Researcher: The binder, a nanobody, covers a largely helical surface and the adjoining loops of a DUF167 domain-containing protein from Chaetomiaceae.

The target sequence is: MASRAIWYELAAKQAARNTLFLRCDITTGAPTSRQGIIAITEPAIKISVAAPARERRANHAVVKVLAEALNLRESNVQIIRGIKSRVKTFTAQGWWIDEPGEDRCLRRVLEYLEEARLNGGRRR

The starting nanobody is: QVQLQESGGGLVQPGGSLRLSCAASGLTSSIRIMGWFRQAPGKEREFVAMIFIRSGIADYADSVKGRFTISRDNGKNTVYLQMDSLKPEDTAVYYCAAESRGSYSGGYGYGFDSWGQGTQVTVSS

Computed backbone of the complex, before any changes:
């Protein structure tokens, strides 16, 4: 079975936050003009960053790309798996992710990522 | 900034139809989403519909699915809400809203940072 690139977990109780999960496949060392979301595929969101692979700067560059795409602060996006791997998993939290409606949330995520992909690919 | 102007509200009988319009002006190229909310007296503002300006993909509250349709014009600066099969419980002030790229505030929730002044819709026999 193909795994999903994007999934969502509802808060178990009112004090906890809903959490969005994003599986990403990272290419490092790209020109700055090509940094961004390259493709949205079923197993992974393909992301290109200018930062070198060996440094924590690659992980931070991806956080920045995702936060900008999702209209979230960088502090709301965190890497939780694959810190030293090409394939990485991030979480995101924010007020529009906490709103009711998982399907509405996931459609919004896909629209934001696709907008970012189109803008990043054509550099504006 | 973005300014939003609603029009098309009014009085209509149950089962009737109305079409609301919302014209955006100002920094309209930054708008990612436009939508409609409503607030009945004594109730909290609730989501009605939204449309992504780039793709035209729309989403609706369950209470209006199949009766209301949100759309945009070719210029993408105006959105419409076609309201069919209106019921007395649809009576409310309807607000247009927009979300702009780069906004981090929640506004009145749902992520919208620009709001119109509202237009009254009254469904009564």
């Amino acid at each position: 079975m193909a795994s999903r690139a994007i999934w969502y977990e509802l808060a178990a109780k009112q004090a906890a936050r809903n959490t969005l999960f994003l599986r990403c496949d990272i290419t490092t060392g790209a020109p700055t003009s090509r940094q961004g979301i390259i493709a949205i595929t079923e197993p992974a969101i393909k992301i290109s960053v200018a930062a070198p692979a060996r440094e924590r700067r690659a992980n931070h560059a991806v956080v920045k790309v995702l936060a900008e795409a999702l209209n979230l602060r960088e502090s709301n996006v965190q890497i939780i798996r694959g810190i030293k791997s090409r394939v990485k998993t991030f979480t995101a939290q924010g007020w529009w992710i906490d709103e009711p409606g998982e399907d509405r949330c996931l459609r919004r995520v896909l629209e934001y990522l696709e907008e970012a992909r189109l803008n990043g690919g054509r550099r504006r | 900034q973005v300014q939003l102007q609603e029009s098309g509200g009014g009085l209509v009988q149950p089962g009737g139809s109305l079409r609301l319009s919302c014209a955006a002006s100002g920094l309209t190229s930054s708008i990612r989403i436009m939508g409609w909310f409503r607030q009945a007296p004594g109730k909290e503002r609730e989501f009605v519909a939204m449309i992504f300006i780039r793709s035209g993909i729309a989403d609706y509250a369950d209470s209006v699915k199949g009766r209301f349709t949100i759309s945009r014009d070719n210029g993408k600066n105006t959105v419409y809400l076609q309201m069919d099969s209106l019921k007395p419980e649809d009576t409310a002030v309807y607000y247009c809203a927009a979300e702009s790229r780069g906004s981090y505030s929640g506004g009145y929730g749902y992520g919208f940072d620009s709001w119109g002044q509202g237009t009254q819709v009254t469904v009564s026999s």

How do they fit together?

Modeller: The structures are models, and every verdict on binding comes from computation rather than measurement. Numbering runs sequentially along each chain, without an antibody scheme. The binder's CDR2 lies along a charged helix bearing target Arg104, Arg108 and Glu111. CDR1 meets target Tyr112 and Glu115, and CDR3 reaches the loop around target Asn71.

Researcher: What does the mutation G106A do in CDR3?

Modeller: Predicted affinity increases, making this variant the running best. Both glycine and alanine only graze target Trp95. Binder Tyr104 gains a backbone hydrogen bond to target Asn71, while binder Glu99 loses its salt bridge to target Arg108. Alanine may steady the loop by restricting its backbone.

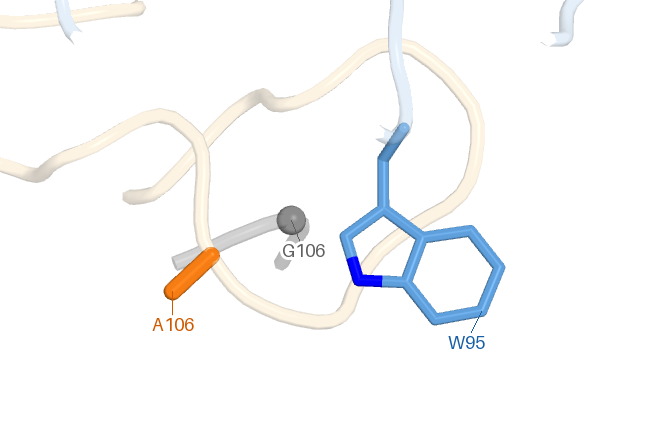
G106A beside target Trp95, with the old side chain gray, the new one orange and target residues blue. These views use one predicted model apiece and draw its polar contacts as dashes; the text follows the consensus of the predictions, so the two can differ.

Researcher: And F52Y, in CDR2?

Modeller: Predicted affinity is essentially unchanged, so Phe52 stays. Either ring rests against target Arg108 and Glu111, and the added hydroxyl finds no new partner.

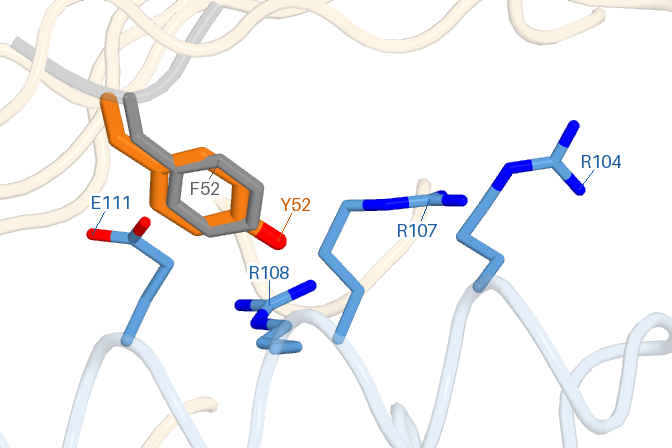
F52Y with target Arg104, Arg107, Arg108 and Glu111.

Researcher: How does S105T fare in CDR3?

Modeller: It is expected to hurt. Binder Ser105 hydrogen-bonds to target Trp96 and, backbone to backbone, to target Asn71. Threonine trades these for a backbone hydrogen bond to target Trp95. Although the hydroxyl remains, the branched side chain may fit this stretch poorly.

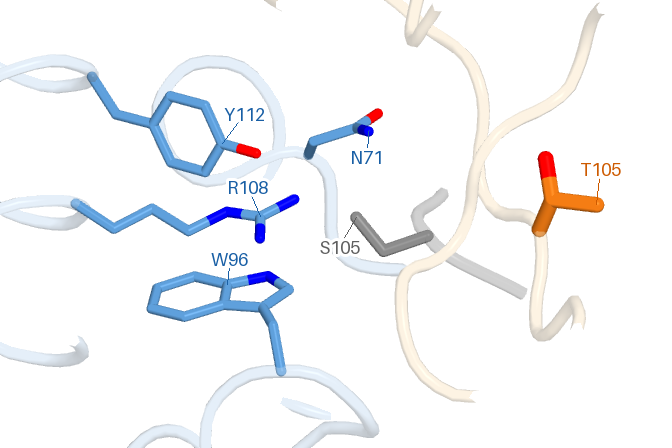
S105T with target Asn71, Trp96, Arg108 and Tyr112.

Researcher: What about G107V in the same loop?

Modeller: Predicted affinity is lower. Glycine brushes target Trp95, but valine makes no lasting contact, and the binder shifts. It picks up contacts with target Glu68, Glu114 and Glu115, while binder Ile33 and Phe52 leave target Arg108 and binder Met50 leaves target Arg104. The loop may need glycine's flexibility or small size.

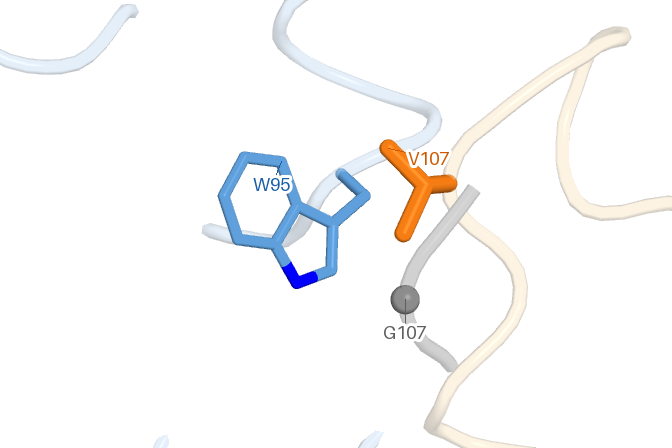
G107V near target Trp95.

Researcher: What happens with R32P in CDR1?

Modeller: Predicted affinity decreases sharply, and the binder has no reliable placement. Its Arg32 hydrogen-bonds to the backbone of target Ala69, lies against target Tyr112 and forms a salt bridge with target Glu115. Proline lacks that reach and charge, and may also distort the loop.

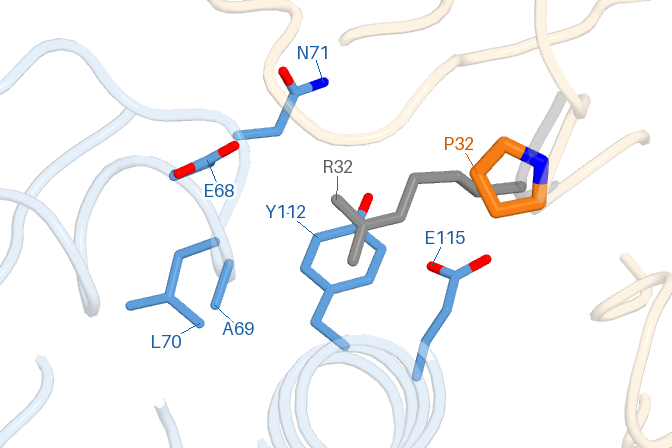
R32P, overlaid on the earlier pose, with target Glu68, Ala69, Leu70, Asn71, Tyr112 and Glu115.

Researcher: And G107Y?

Modeller: It is expected to reduce affinity greatly. Tyrosine replaces glycine's light touch on target Trp95 with no stable contact. Binder Ala106 settles against that tryptophan, but the binder loses Met50's contact with target Arg104, Tyr104's hydrogen bond to target Asn71 and Tyr110's packing against target Glu99. As with valine, bulk here seems to disturb contacts elsewhere.

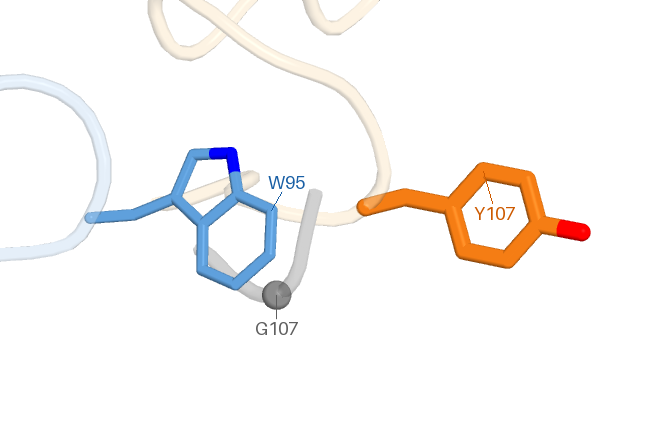
G107Y near target Trp95.

Researcher: How does I33W compare, in CDR1?

Modeller: It is inferior by the score. Binder Ile33 touches target Arg108 and Tyr112, whereas tryptophan engages only the tyrosine, adding a hydrogen bond. Binder Met50 moves from target Arg104 to Arg108, and binder Ser100 and Gly102 lose backbone hydrogen bonds to target Asn71. The large ring probably displaces its neighbours.

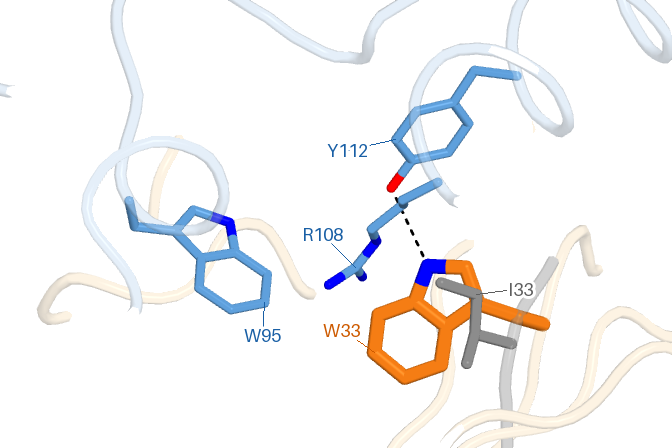
I33W with target Trp95, Arg108 and Tyr112.

Researcher: What about I33H/D59Y/S105Y, spanning all the CDRs?

Modeller: Predicted affinity is far lower, with no trustworthy pose. The variant replaces the binder's Ile33 against target Arg108 and Tyr112, its Asp59 salt-bridged to target Arg104 and Arg107, and its Ser105 bonded to target Asn71 and Trp96. Losing the acid beside those arginines could be costly, but the mutations' effects cannot be separated.

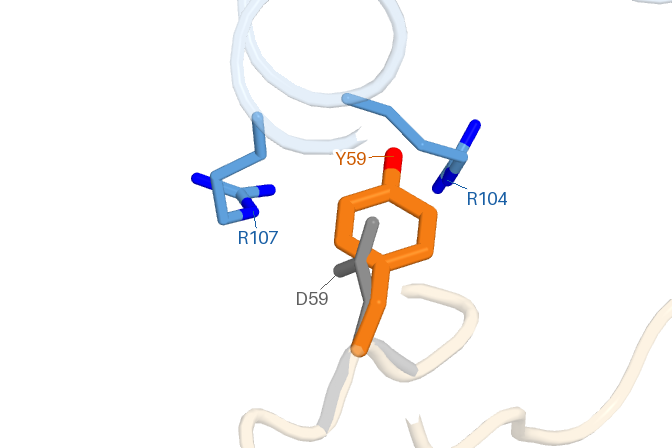
D59Y, overlaid on the earlier pose, with target Arg104 and Arg107.

Researcher: What does F52S do?

Modeller: It is expected to hurt badly, and the predicted arrangement becomes uncertain. Serine is probably too small to replace the binder's phenyl ring against target Arg108 and Glu111. Though charged at their tips, those side chains have hydrocarbon stems that a ring can cover.

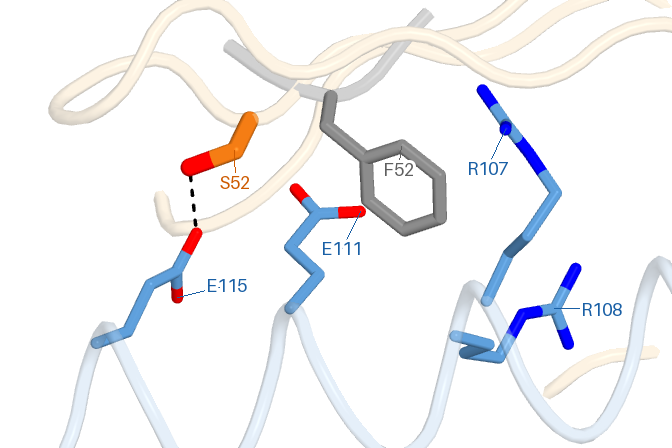
F52S with target Arg107, Arg108, Glu111 and Glu115.

Researcher: And Y108T in CDR3?

Modeller: Predicted affinity holds about level, and the running best is unchanged. Binder Tyr108 only skims target Trp95, and threonine has no persistent contact, so the ring apparently contributes little.

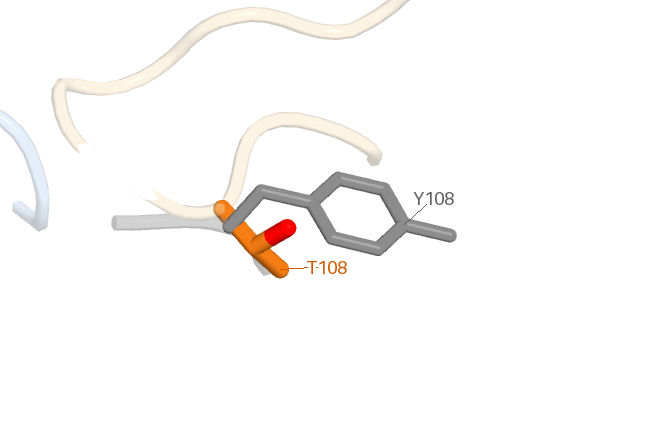
Y108T, with no target residue near enough to be drawn.

Researcher: How about F52N?

Modeller: Predicted affinity decreases steeply, without a dependable pose. Asparagine is longer than serine, but still polar and without a ring to lay against target Arg108 and Glu111. Since tyrosine is tolerated, a broad aromatic face seems to be what counts.

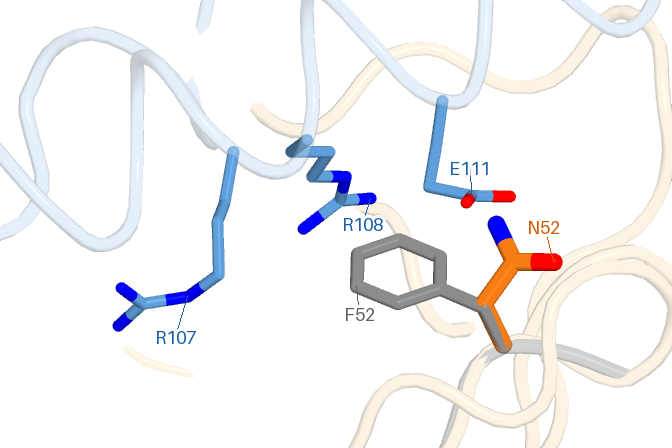
F52N, overlaid on the earlier pose, with target Arg107, Arg108 and Glu111.

Researcher: What comes of M50Y in CDR2?

Modeller: It is expected to enhance affinity, and joins G106A in the running best. Methionine and tyrosine both lie against target Arg104, so the contact partner alone does not explain the gain. An aromatic ring may suit arginine's flat, positively charged end better.

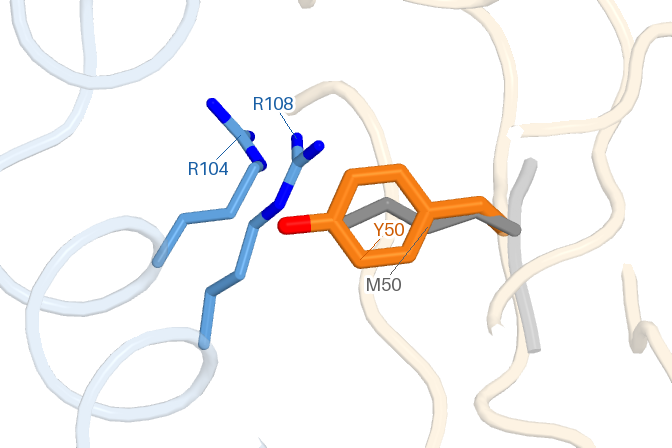
M50Y with target Arg104 and Arg108.

Researcher: And I33M/I57E/S100T together?

Modeller: Predicted affinity is higher, and all of them are carried forward. Binder Met33 keeps isoleucine's contact with target Arg108 but gives up target Tyr112. Binder Glu57 has no steady partner, where isoleucine grazed target Glu111, and binder Thr100 retains serine's backbone hydrogen bond to target Asn71.

Elsewhere, the binder's Arg54 gains packing with target Glu114, its Ser55 a backbone hydrogen bond to target Glu111, and its Glu99 packing with target Tyr112. Binder Tyr110 loses packing against target Glu99. The interface may settle more favorably overall, but no single mutation can take the credit.

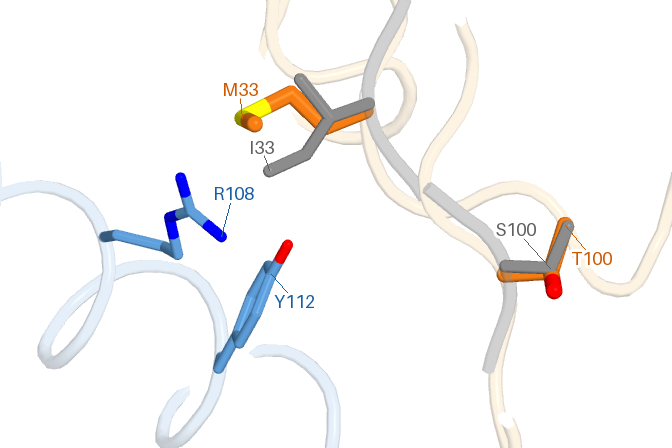
I33M and S100T with target Arg108 and Tyr112.

Researcher: What about Y110R in CDR3?

Modeller: It is far inferior by the score. Binder Tyr110 rests on target Pro100 and hydrogen-bonds to target Arg104. Arginine gives these up and forms a salt bridge with target Glu99, but brings its positive charge close to target Arg104. That repulsion plausibly outweighs the new pairing. Binder Phe52, Ser55 and Ser105 also lose contacts.

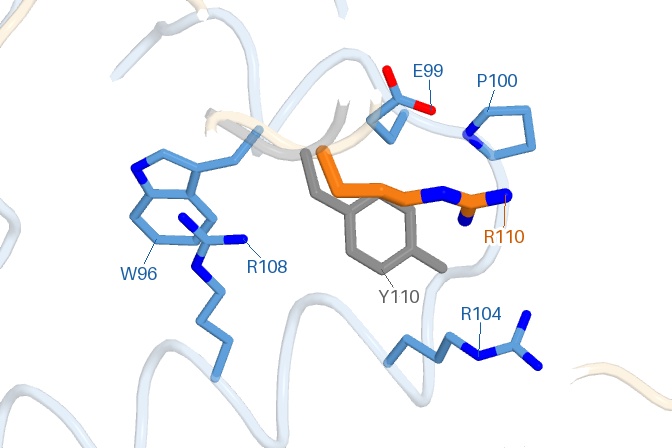
Y110R with target Trp96, Glu99, Pro100, Arg104 and Arg108.

Researcher: How does R32L/R54H/S105Y turn out?

Modeller: Predicted affinity is much lower. Binder Leu32 touches target Asn71 and Tyr112 but lacks arginine's bonds to target Ala69 and Glu115. Binder His54 keeps contact with target Glu115 and Leu118 but loses the salt bridge to target Glu111. Binder Tyr105 merely brushes target Trp95, abandoning serine's bonds to target Asn71 and Trp96. Losing positive charge opposite the glutamates is a plausible cause, though no mutation is isolated here.

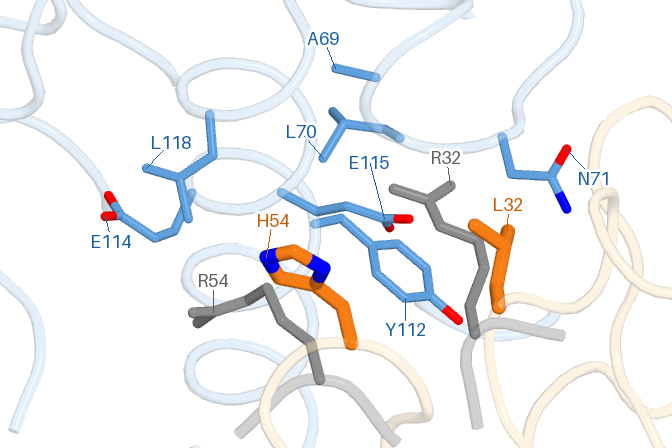
R32L and R54H with target Ala69, Leu70, Asn71, Tyr112, Glu114, Glu115 and Leu118.

Researcher: Which design is best overall?

Modeller: The one carrying I33M/M50Y/I57E/S100T/G106A. Its predicted affinity is far higher than the starting design's, and its interface is modelled with confidence.

Its sequence is: QVQLQESGGGLVQPGGSLRLSCAASGLTSSIRMMGWFRQAPGKEREFVAYIFIRSGEADYADSVKGRFTISRDNGKNTVYLQMDSLKPEDTAVYYCAAETRGSYSAGYGYGFDSWGQGTQVTVSS

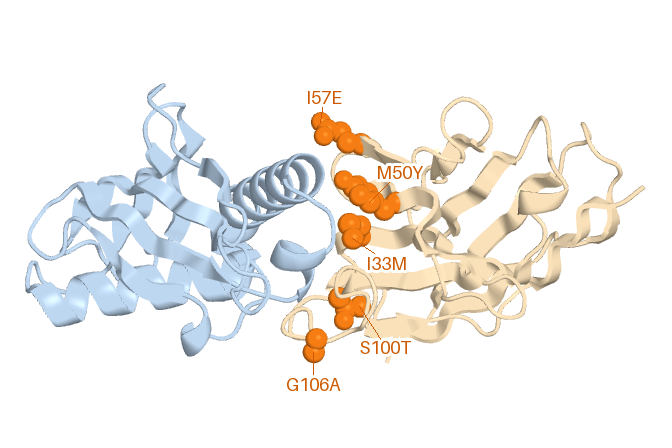
The whole final complex, with the target pale blue, the binder pale orange and side chains that differ from the start as orange spheres.

Researcher: So what does this target want from a binder?

Modeller: The predictions favor aromatic cover and matching charges along the helix. That means binder Tyr50 against target Arg104, and phenylalanine or tyrosine at binder position 52 against target Arg108 and Glu111. The best design also pairs binder Asp59 with target Arg104 and Arg107, and binder Arg32 and Arg54 with target Glu115 and Glu111 respectively, though the evidence for these charges comes from proline or combined mutations.

In the binder's CDR3, they favor a hydrogen-bond network around target Asn71, much of it from the backbone, with serine at 105, alanine at 106, glycine at 107 and tyrosine at 110. They disfavor small polar residues at binder position 52, proline at 32, tryptophan at 33, threonine at 105, bulk at 107, and a positive charge at 110 beside target Arg104.